Substitutions in a minibinder against a DUF4326 domain-containing protein

The starting design was a 63-residue, three-helix minibinder that sat against the loops of a DUF4326 domain-containing protein, using its second and third helices and the loop between them. All structures here, and every gain, loss or tie in binding, were computed rather than measured.

Target sequence: MCYVVNKYKTEFDVDIQRGTIWGNPHKDGTRTENIERFKNHLKDEIRRGNITREMLLSLHGKRLGCTCSPLPCHGDIIAVLVNKLAGTHTELDI

Starting binder: SAEVMRLIDKVEAALNAGDVDAAERNYYELVEYISQTGEQPDGETDRMIRDLRARVKARKAQQ

In silico complex, binder last:
Amino acid sequence: MCYVVNKYKTEFDVDIQRGTIWGNPHKDGTRTENIERFKNHLKDEIRRGNITREMLLSLHGKRLGCTCSPLPCHGDIIAVLVNKLAGTHTELDI
Amino acid sequence: SAEVMRLIDKVEAALNAGDVDAAERNYYELVEYISQTGEQPDGETDRMIRDLRARVKARKAQQ
């Protein structure tokens, strides 16, 4: 399973904050607004080929570190997608 | 931010005083503040916080 942890409370494997390929560039809205914008950002990065199926599958079994957990964050979107890919042979439309 | 630095200083002070329980409480106050505000510490501050976590854990293990 891929899942999000608070990087300051739990050991983590991958940093997903701004400055990484996994980061959410949207910071100006509410938490909910920025997460919604991240969903579209992630789709766009996949369509462009900047985030590949192999990259997403590399997160399988990994703890994704952020500072917001247990509050909702963009990492929840990443983890859901990774777990779907790992549990099924989902083809990315890229 | 000034508040994150103030909270870091509180953890440091408790560690320096040898008050491990206070250091732990102050550390989680710092972490909770960051989580609630959505602030992303810069690389230097991030390293300081991670170092504080390691130091608090080490001191708790010595009890």

The target's Tyr8 lay among the binder's Val31, Ile34, Pro41, Ile49, Arg50 and Arg53, with hydrogen bonds from Tyr27 to its backbone and from Asp46. Around it were salt bridges from binder Asp46 to target Lys7, binder Glu32 to target Lys9, and binder Arg53 and Lys57 to target Glu11. Binder Ser35 hydrogen-bonded to target Arg31 and Cys68, while binder Gln40 rested against target Gln17 and Arg18.

Each round was built on, and compared with, the best design so far, which I call the reference. All substitutions were in the binder.

Round 1. The Q40W variant was predicted to bind far less avidly than the reference. In the binder's loop, Gln40 had lain against target Gln17 and Arg18 and hydrogen-bonded to the Arg18 backbone. With tryptophan there, the binder could not be placed reliably. A rigid indole cannot reproduce the bonding of a slender amide and may have been too bulky, though without a trustworthy pose that is only an inference.

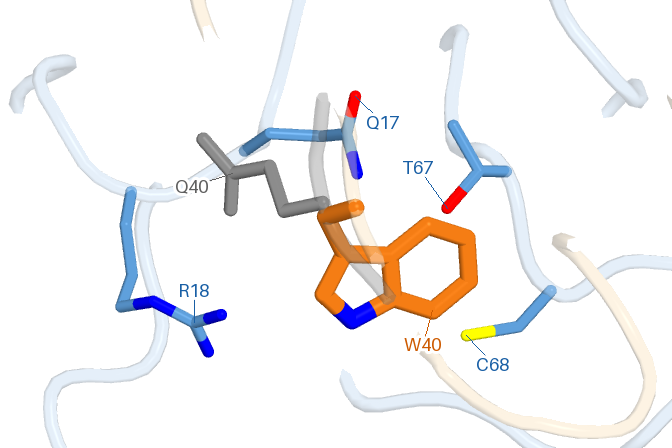
Q40W near target Gln17, Arg18, Thr67 and Cys68, with the variant laid onto the earlier design's pose, the old side chain in gray, the new one in orange and target residues in blue. The close-ups each come from a single predicted structure, whose polar contacts are dashed; only those that persist from model to model count as bonds in the text.

Round 2. Predicted binding after S35E was worse than that of the reference. Ser35, on helix 2, had hydrogen-bonded to the backbone of target Cys68. Glutamate gave up that bond, kept the main-chain bond to Arg31, leaned on Cys68 and Leu71, and formed a salt bridge with Lys9. Meanwhile, binder Tyr28 lost its packing against Lys9. A new ion pair was evidently not enough, perhaps because this spot suited a smaller side chain.

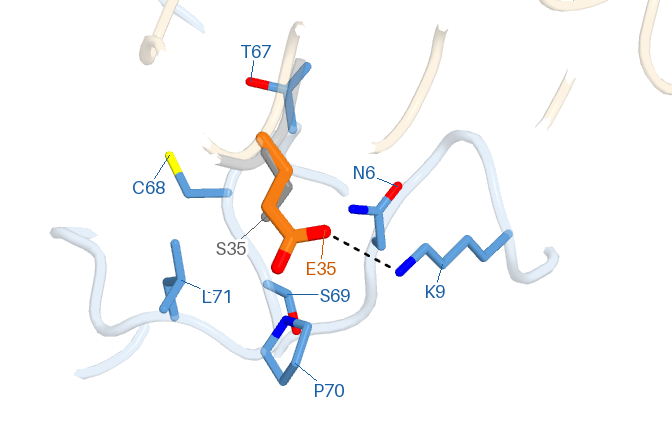
S35E with target Asn6, Lys9 and the stretch from Thr67 to Leu71.

Round 3. S35H+D46N came out as strongly affinity-reducing in the prediction. No dependable complex emerged, so only the old contacts offered clues. Histidine put a ring where the small Ser35 had met target Cys68, and asparagine removed the charge with which Asp46, on helix 3, had paired with target Lys7. Either or both could have been responsible.

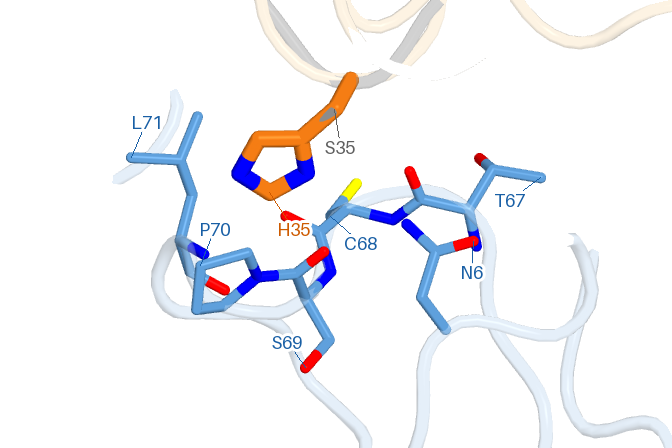
S35H, with the variant laid onto the earlier design's pose, beside target Asn6 and Thr67 through Leu71.

Round 4. Judged against the reference, the modeled hold of V20D+D21E+V31I+G38D on the target was looser. Positions 20 and 21 on helix 2 had no lasting target contact before or after. Ile31 packed against target Tyr8 and Lys9 as valine had. In the loop, Gly38 had only grazed target Arg31, whereas aspartate formed a salt bridge with it. These contacts did not explain the decline.

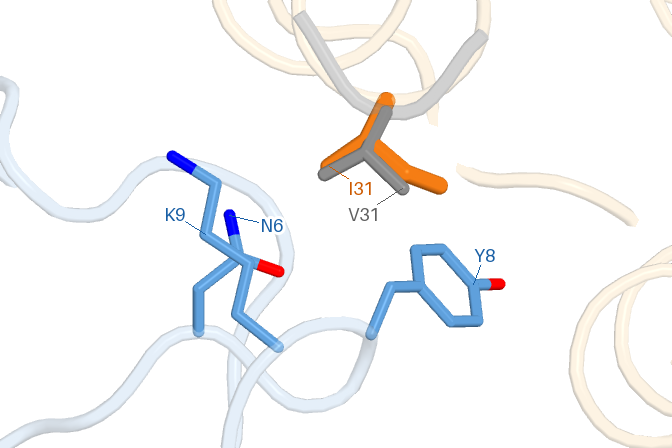
V31I with target Asn6, Tyr8 and Lys9.

Round 5. When Y27E+Y28D+Q40V+I49W was modeled, the complex was greatly destabilized, and no reliable pose remained. On helix 2, acids replaced Tyr27, which had bonded to the target's Tyr8 backbone, and Tyr28, which had packed against Lys9. Valine removed the amide of Gln40 beside target Arg18, and tryptophan added bulk where Ile49 had touched Tyr8. With so much disturbed, no single substitution could be blamed.

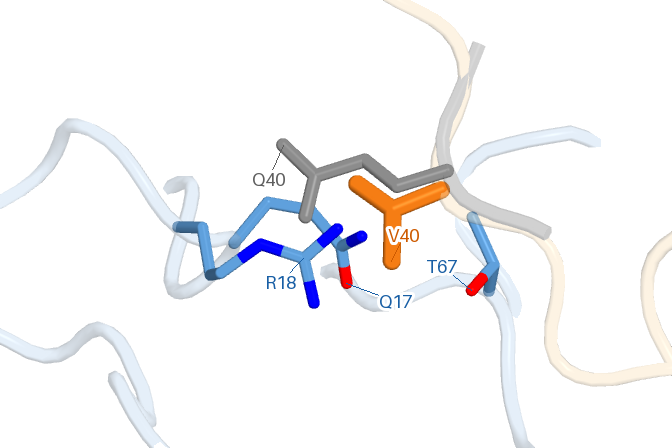
Q40V with target Gln17, Arg18 and Thr67.

Round 6. The Y27E+I34F variant was expected to bind much less tightly than the reference. Again the binder found no convincing placement. Glutamate lacks the ring and hydroxyl of Tyr27, the residue that had bonded to the target's Tyr8 backbone. Ile34, on helix 2, had touched both Tyr8 and Thr67 of the target, and a flat phenyl ring may have fitted that space poorly. The two effects could not be separated.

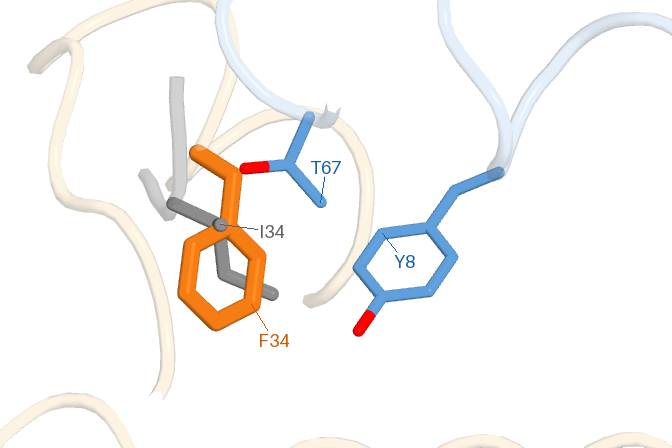
I34F with target Tyr8 and Thr67.

Round 7. Q40E+D46E+R50I+R53H was likely to bind less avidly than the reference, according to the model. Glu40 gained a salt bridge with target Arg18 and a hydrogen bond to Gln17, but lost the bond to the Arg18 backbone. Glu46 kept its links to target Lys7 and Tyr8, yet came close to the like-charged Asp15. On helix 3, Ile50 lost the packing that arginine had made with target Tyr8 and Phe12. His53 still bonded to the Tyr8 backbone, but lacked arginine's bond to the Lys9 backbone and its salt bridge with Glu11. The repulsion and lost contacts plausibly outweighed the gains.

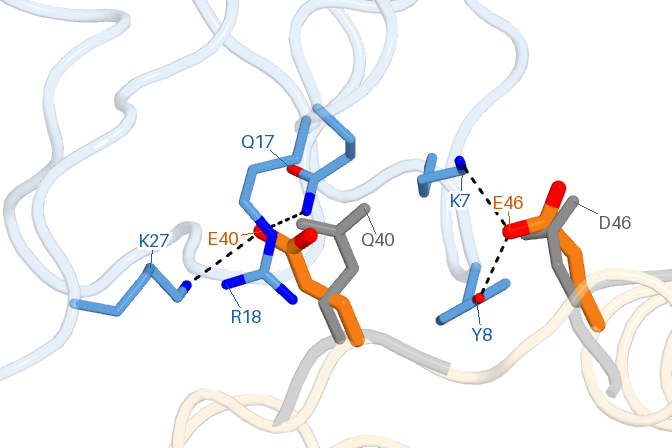
Q40E and D46E with target Lys7, Tyr8, Gln17, Arg18 and Lys27.

Round 8. With G38D alone, predicted binding was better than that of the reference. Glycine had offered target Arg31 no side chain, while aspartate packed against it and formed a salt bridge, the likely source of the gain. This suggested that the trouble in round 4 lay among the other three substitutions. G38D was carried forward into the new reference.

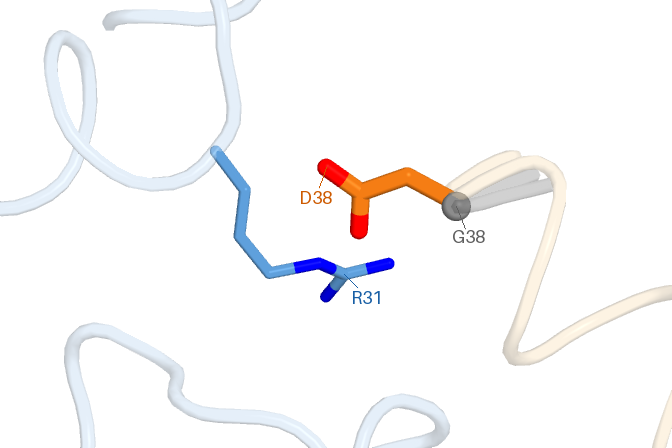
G38D with target Arg31.

Round 9. Y28E+S35A+Q36A+R50E was classed as affinity-enhancing in the prediction. Ala35 traded serine's hydrogen bond to target Cys68 for packing against it and kept the main-chain bond to Arg31. Next door, Gln36 had only brushed Arg31 and Leu71, whereas Ala36 made a main-chain bond to Arg31. Glu28 lost tyrosine's contact with target Lys9, and Glu50 still touched Tyr8 but not Phe12. Binder Asp38 also let go of Arg31, and binder Arg53 lost its bond to the Tyr8 backbone.

Those contacts did not readily explain the gain. Alanine favors helices, and added negative charge may have suited a site rich in lysine and arginine, but no substitution was isolated. All four were carried forward.

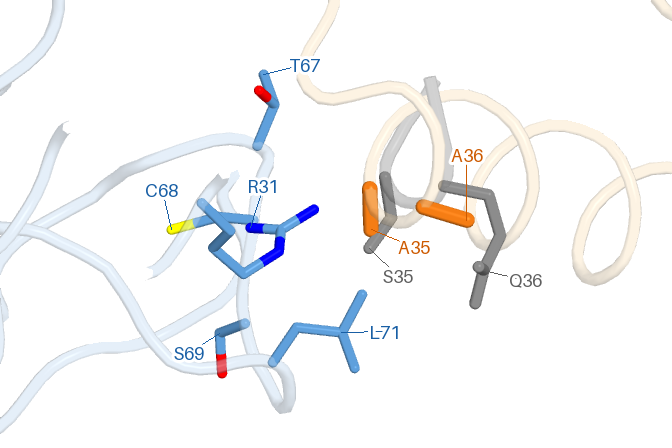
S35A and Q36A with target Arg31, Thr67, Cys68, Ser69 and Leu71.

Round 10. Next to the reference, the computed hold of Y27I+E39D+E50Q+R53F was far looser. Ile27 could not supply tyrosine's bond to the target's Tyr8 backbone, and Asp39 lost the main-chain bond that Glu39 had made from the loop to target Thr67. Gln50 still touched Tyr8. Phe53 packed against Tyr8 and Lys9 but lacked arginine's bond to the Lys9 backbone. Binder Ile34 and Pro41 also came away from Tyr8. New salt bridges, from binder Glu28 to target Lys9 and binder Asp38 to target Arg18, apparently could not make up for the looser enclosure of Tyr8.

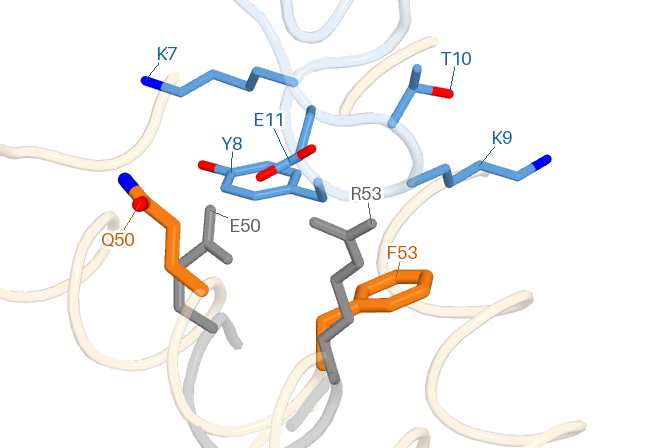
R53F and E50Q with target Lys7, Tyr8, Lys9, Thr10 and Glu11.

Round 11. Modeling A2S+L52I gave a more stable complex than the reference. Neither position 2 on helix 1 nor position 52 on helix 3 touched the target consistently, before or after. Binder Arg53, however, gained hydrogen bonds to the backbone of target Lys7 and Tyr8. The neighboring Ile52 may have nudged it into place, but the effect was indirect and could not be assigned to either substitution. Both were carried forward.

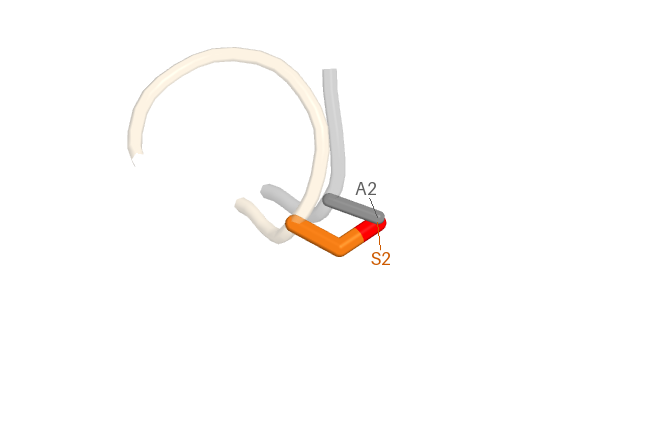
A2S, with no target residue close enough to be drawn.

Round 12. The Y27L+A36W variant was predicted to bind far less tightly than the reference. Leu27 lost the bond to the target's Tyr8 backbone. Ala36 had by then only skimmed target Arg31 and Leu71, and Trp36 made a main-chain bond to Arg31. Elsewhere, binder Glu39 lost its bond to target Thr67, and binder Arg53 its bond to the Lys7 backbone. Removing Tyr27 had again accompanied a large drop, although tryptophan could have contributed.

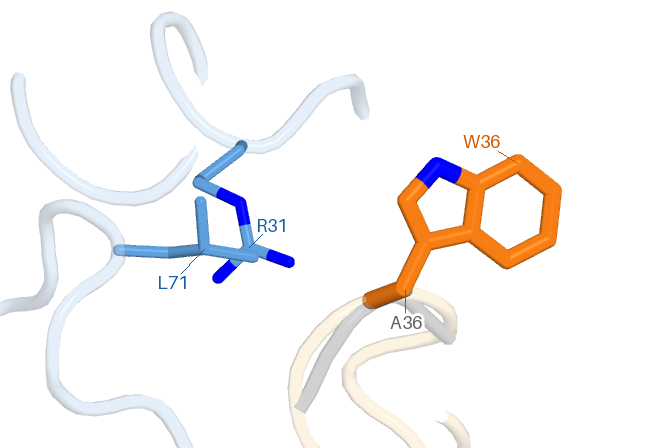
A36W with target Arg31 and Leu71.

Round 13. The model had I34M binding much less avidly than the reference. Isoleucine had packed against both Tyr8 and Thr67 of the target, while methionine kept only Tyr8. Since both side chains are hydrophobic, shape probably mattered: the compact, branched isoleucine seemed to fill the space between two target loops better than a flexible chain. That also fitted the variant carrying Phe34 in round 6.

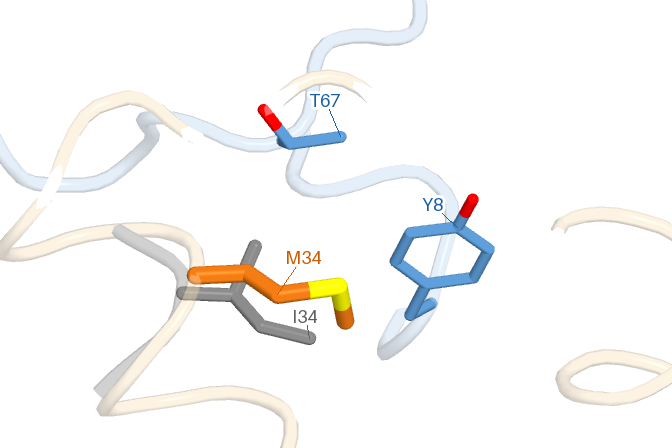
I34M with target Tyr8 and Thr67.

Round 14. Computed binding after P41A+E50D was on par with that of the reference. Pro41 and Glu50 had both packed against target Tyr8, and their smaller replacements hardly reached it. Binder Glu39 also lost its bond to target Thr67. These contacts therefore looked dispensable, at least in this combination. The reference stayed unchanged.

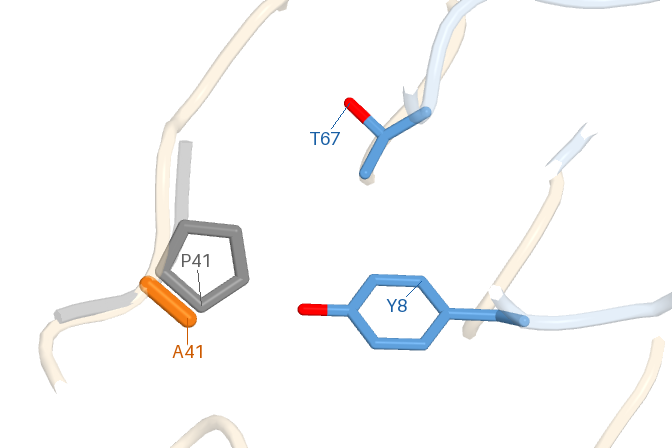
P41A with target Tyr8 and Thr67.

Round 15. A35S+Q40D+P41W+R53S was scored as sharply affinity-reducing in the prediction, with no credible pose. Ser35 merely restored the starting residue beside target Cys68. Aspartate shortened the side chain at position 40 that had reached the Arg18 backbone, and tryptophan replaced the compact Pro41 beside target Tyr8. Ser53 was presumably too short for arginine's bonds to the backbone of Lys7, Tyr8 and Lys9. That loss was a plausible cause, but was not tested alone.

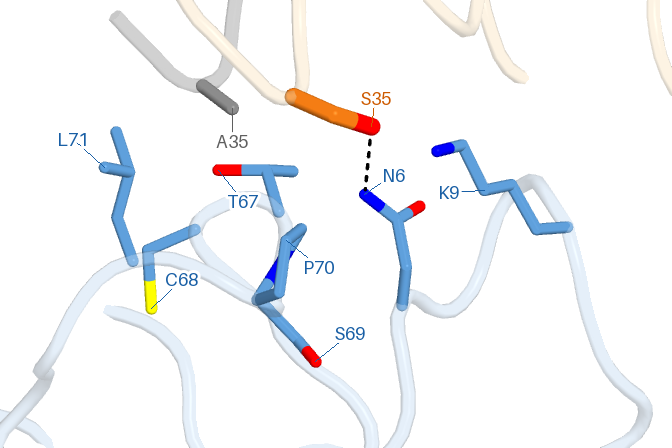
A35S with target Asn6, Lys9 and Thr67 through Leu71.

Round 16. Compared with the reference, E28I+D46N had a looser predicted hold on the target. Position 28 made no persistent contact as either residue. Asn46 hydrogen-bonded to target Lys7 and Tyr8, but a neutral amide could not keep aspartate's salt bridge with Lys7. Binder Arg53 also lost its bond to the Lys7 backbone. The weaker grip on Lys7 was the likeliest explanation, though Ile28 may have played a part.

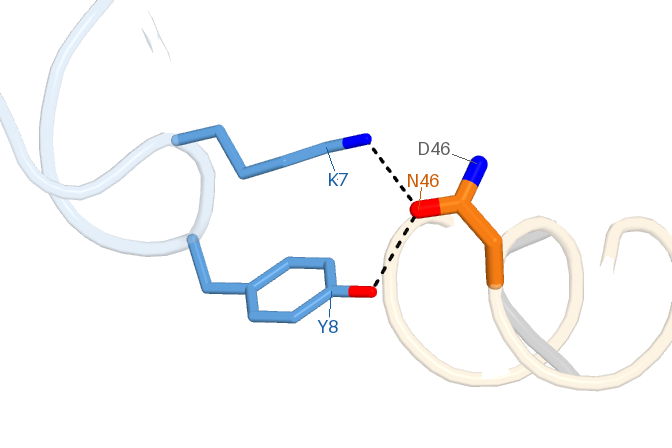
D46N with target Lys7 and Tyr8.

The best design overall was the one from round 11, carrying A2S+Y28E+S35A+Q36A+G38D+R50E+L52I. It was predicted to bind far better than the starting design, with a confidently modeled interface.

Final binder: SSEVMRLIDKVEAALNAGDVDAAERNYEELVEYIAATDEQPDGETDRMIEDIRARVKARKAQQ

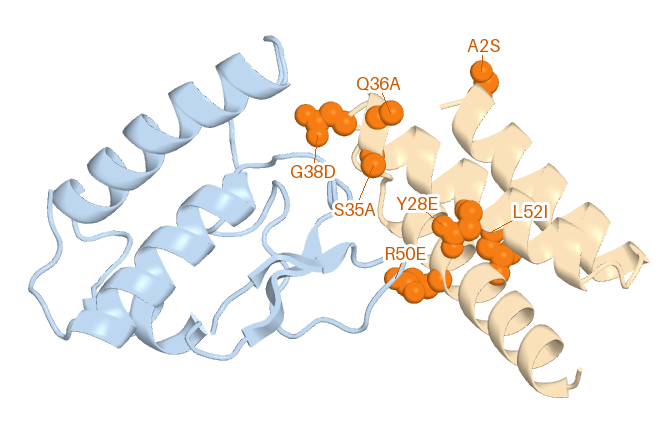
The whole final complex, with the target in pale blue, the binder in pale orange and the side chains that differ from the start as orange spheres.

For this target, the predictions favor a binder that encloses Tyr8 and hydrogen-bonds to the backbone around it. Binder Val31, Ile34 and Ile49 supply the hydrophobic packing, and isoleucine at 34, which also reaches target Thr67, has the most direct support. Tyr27 and Arg53 supply the backbone bonds. Every variant lacking either fared worse, although each carried other substitutions too.

Around that core, the predictions favor aspartate at 46 for target Lys7, glutamine at 40 against Gln17 and Arg18, and a small residue at 35 beside Cys68. Aspartate at 38 helped on its own, though its salt bridge with target Arg31 did not persist. Positions 41 and 50 tolerated smaller side chains, and position 28 could do without its tyrosine.

The models argue against long or bulky residues at 35, tryptophan at 40, methionine at 34 and, less certainly, neutralizing Asp46. They also warn against trading backbone hydrogen bonds or close packing for extra salt bridges, since several variants gained an ion pair and still lost predicted affinity.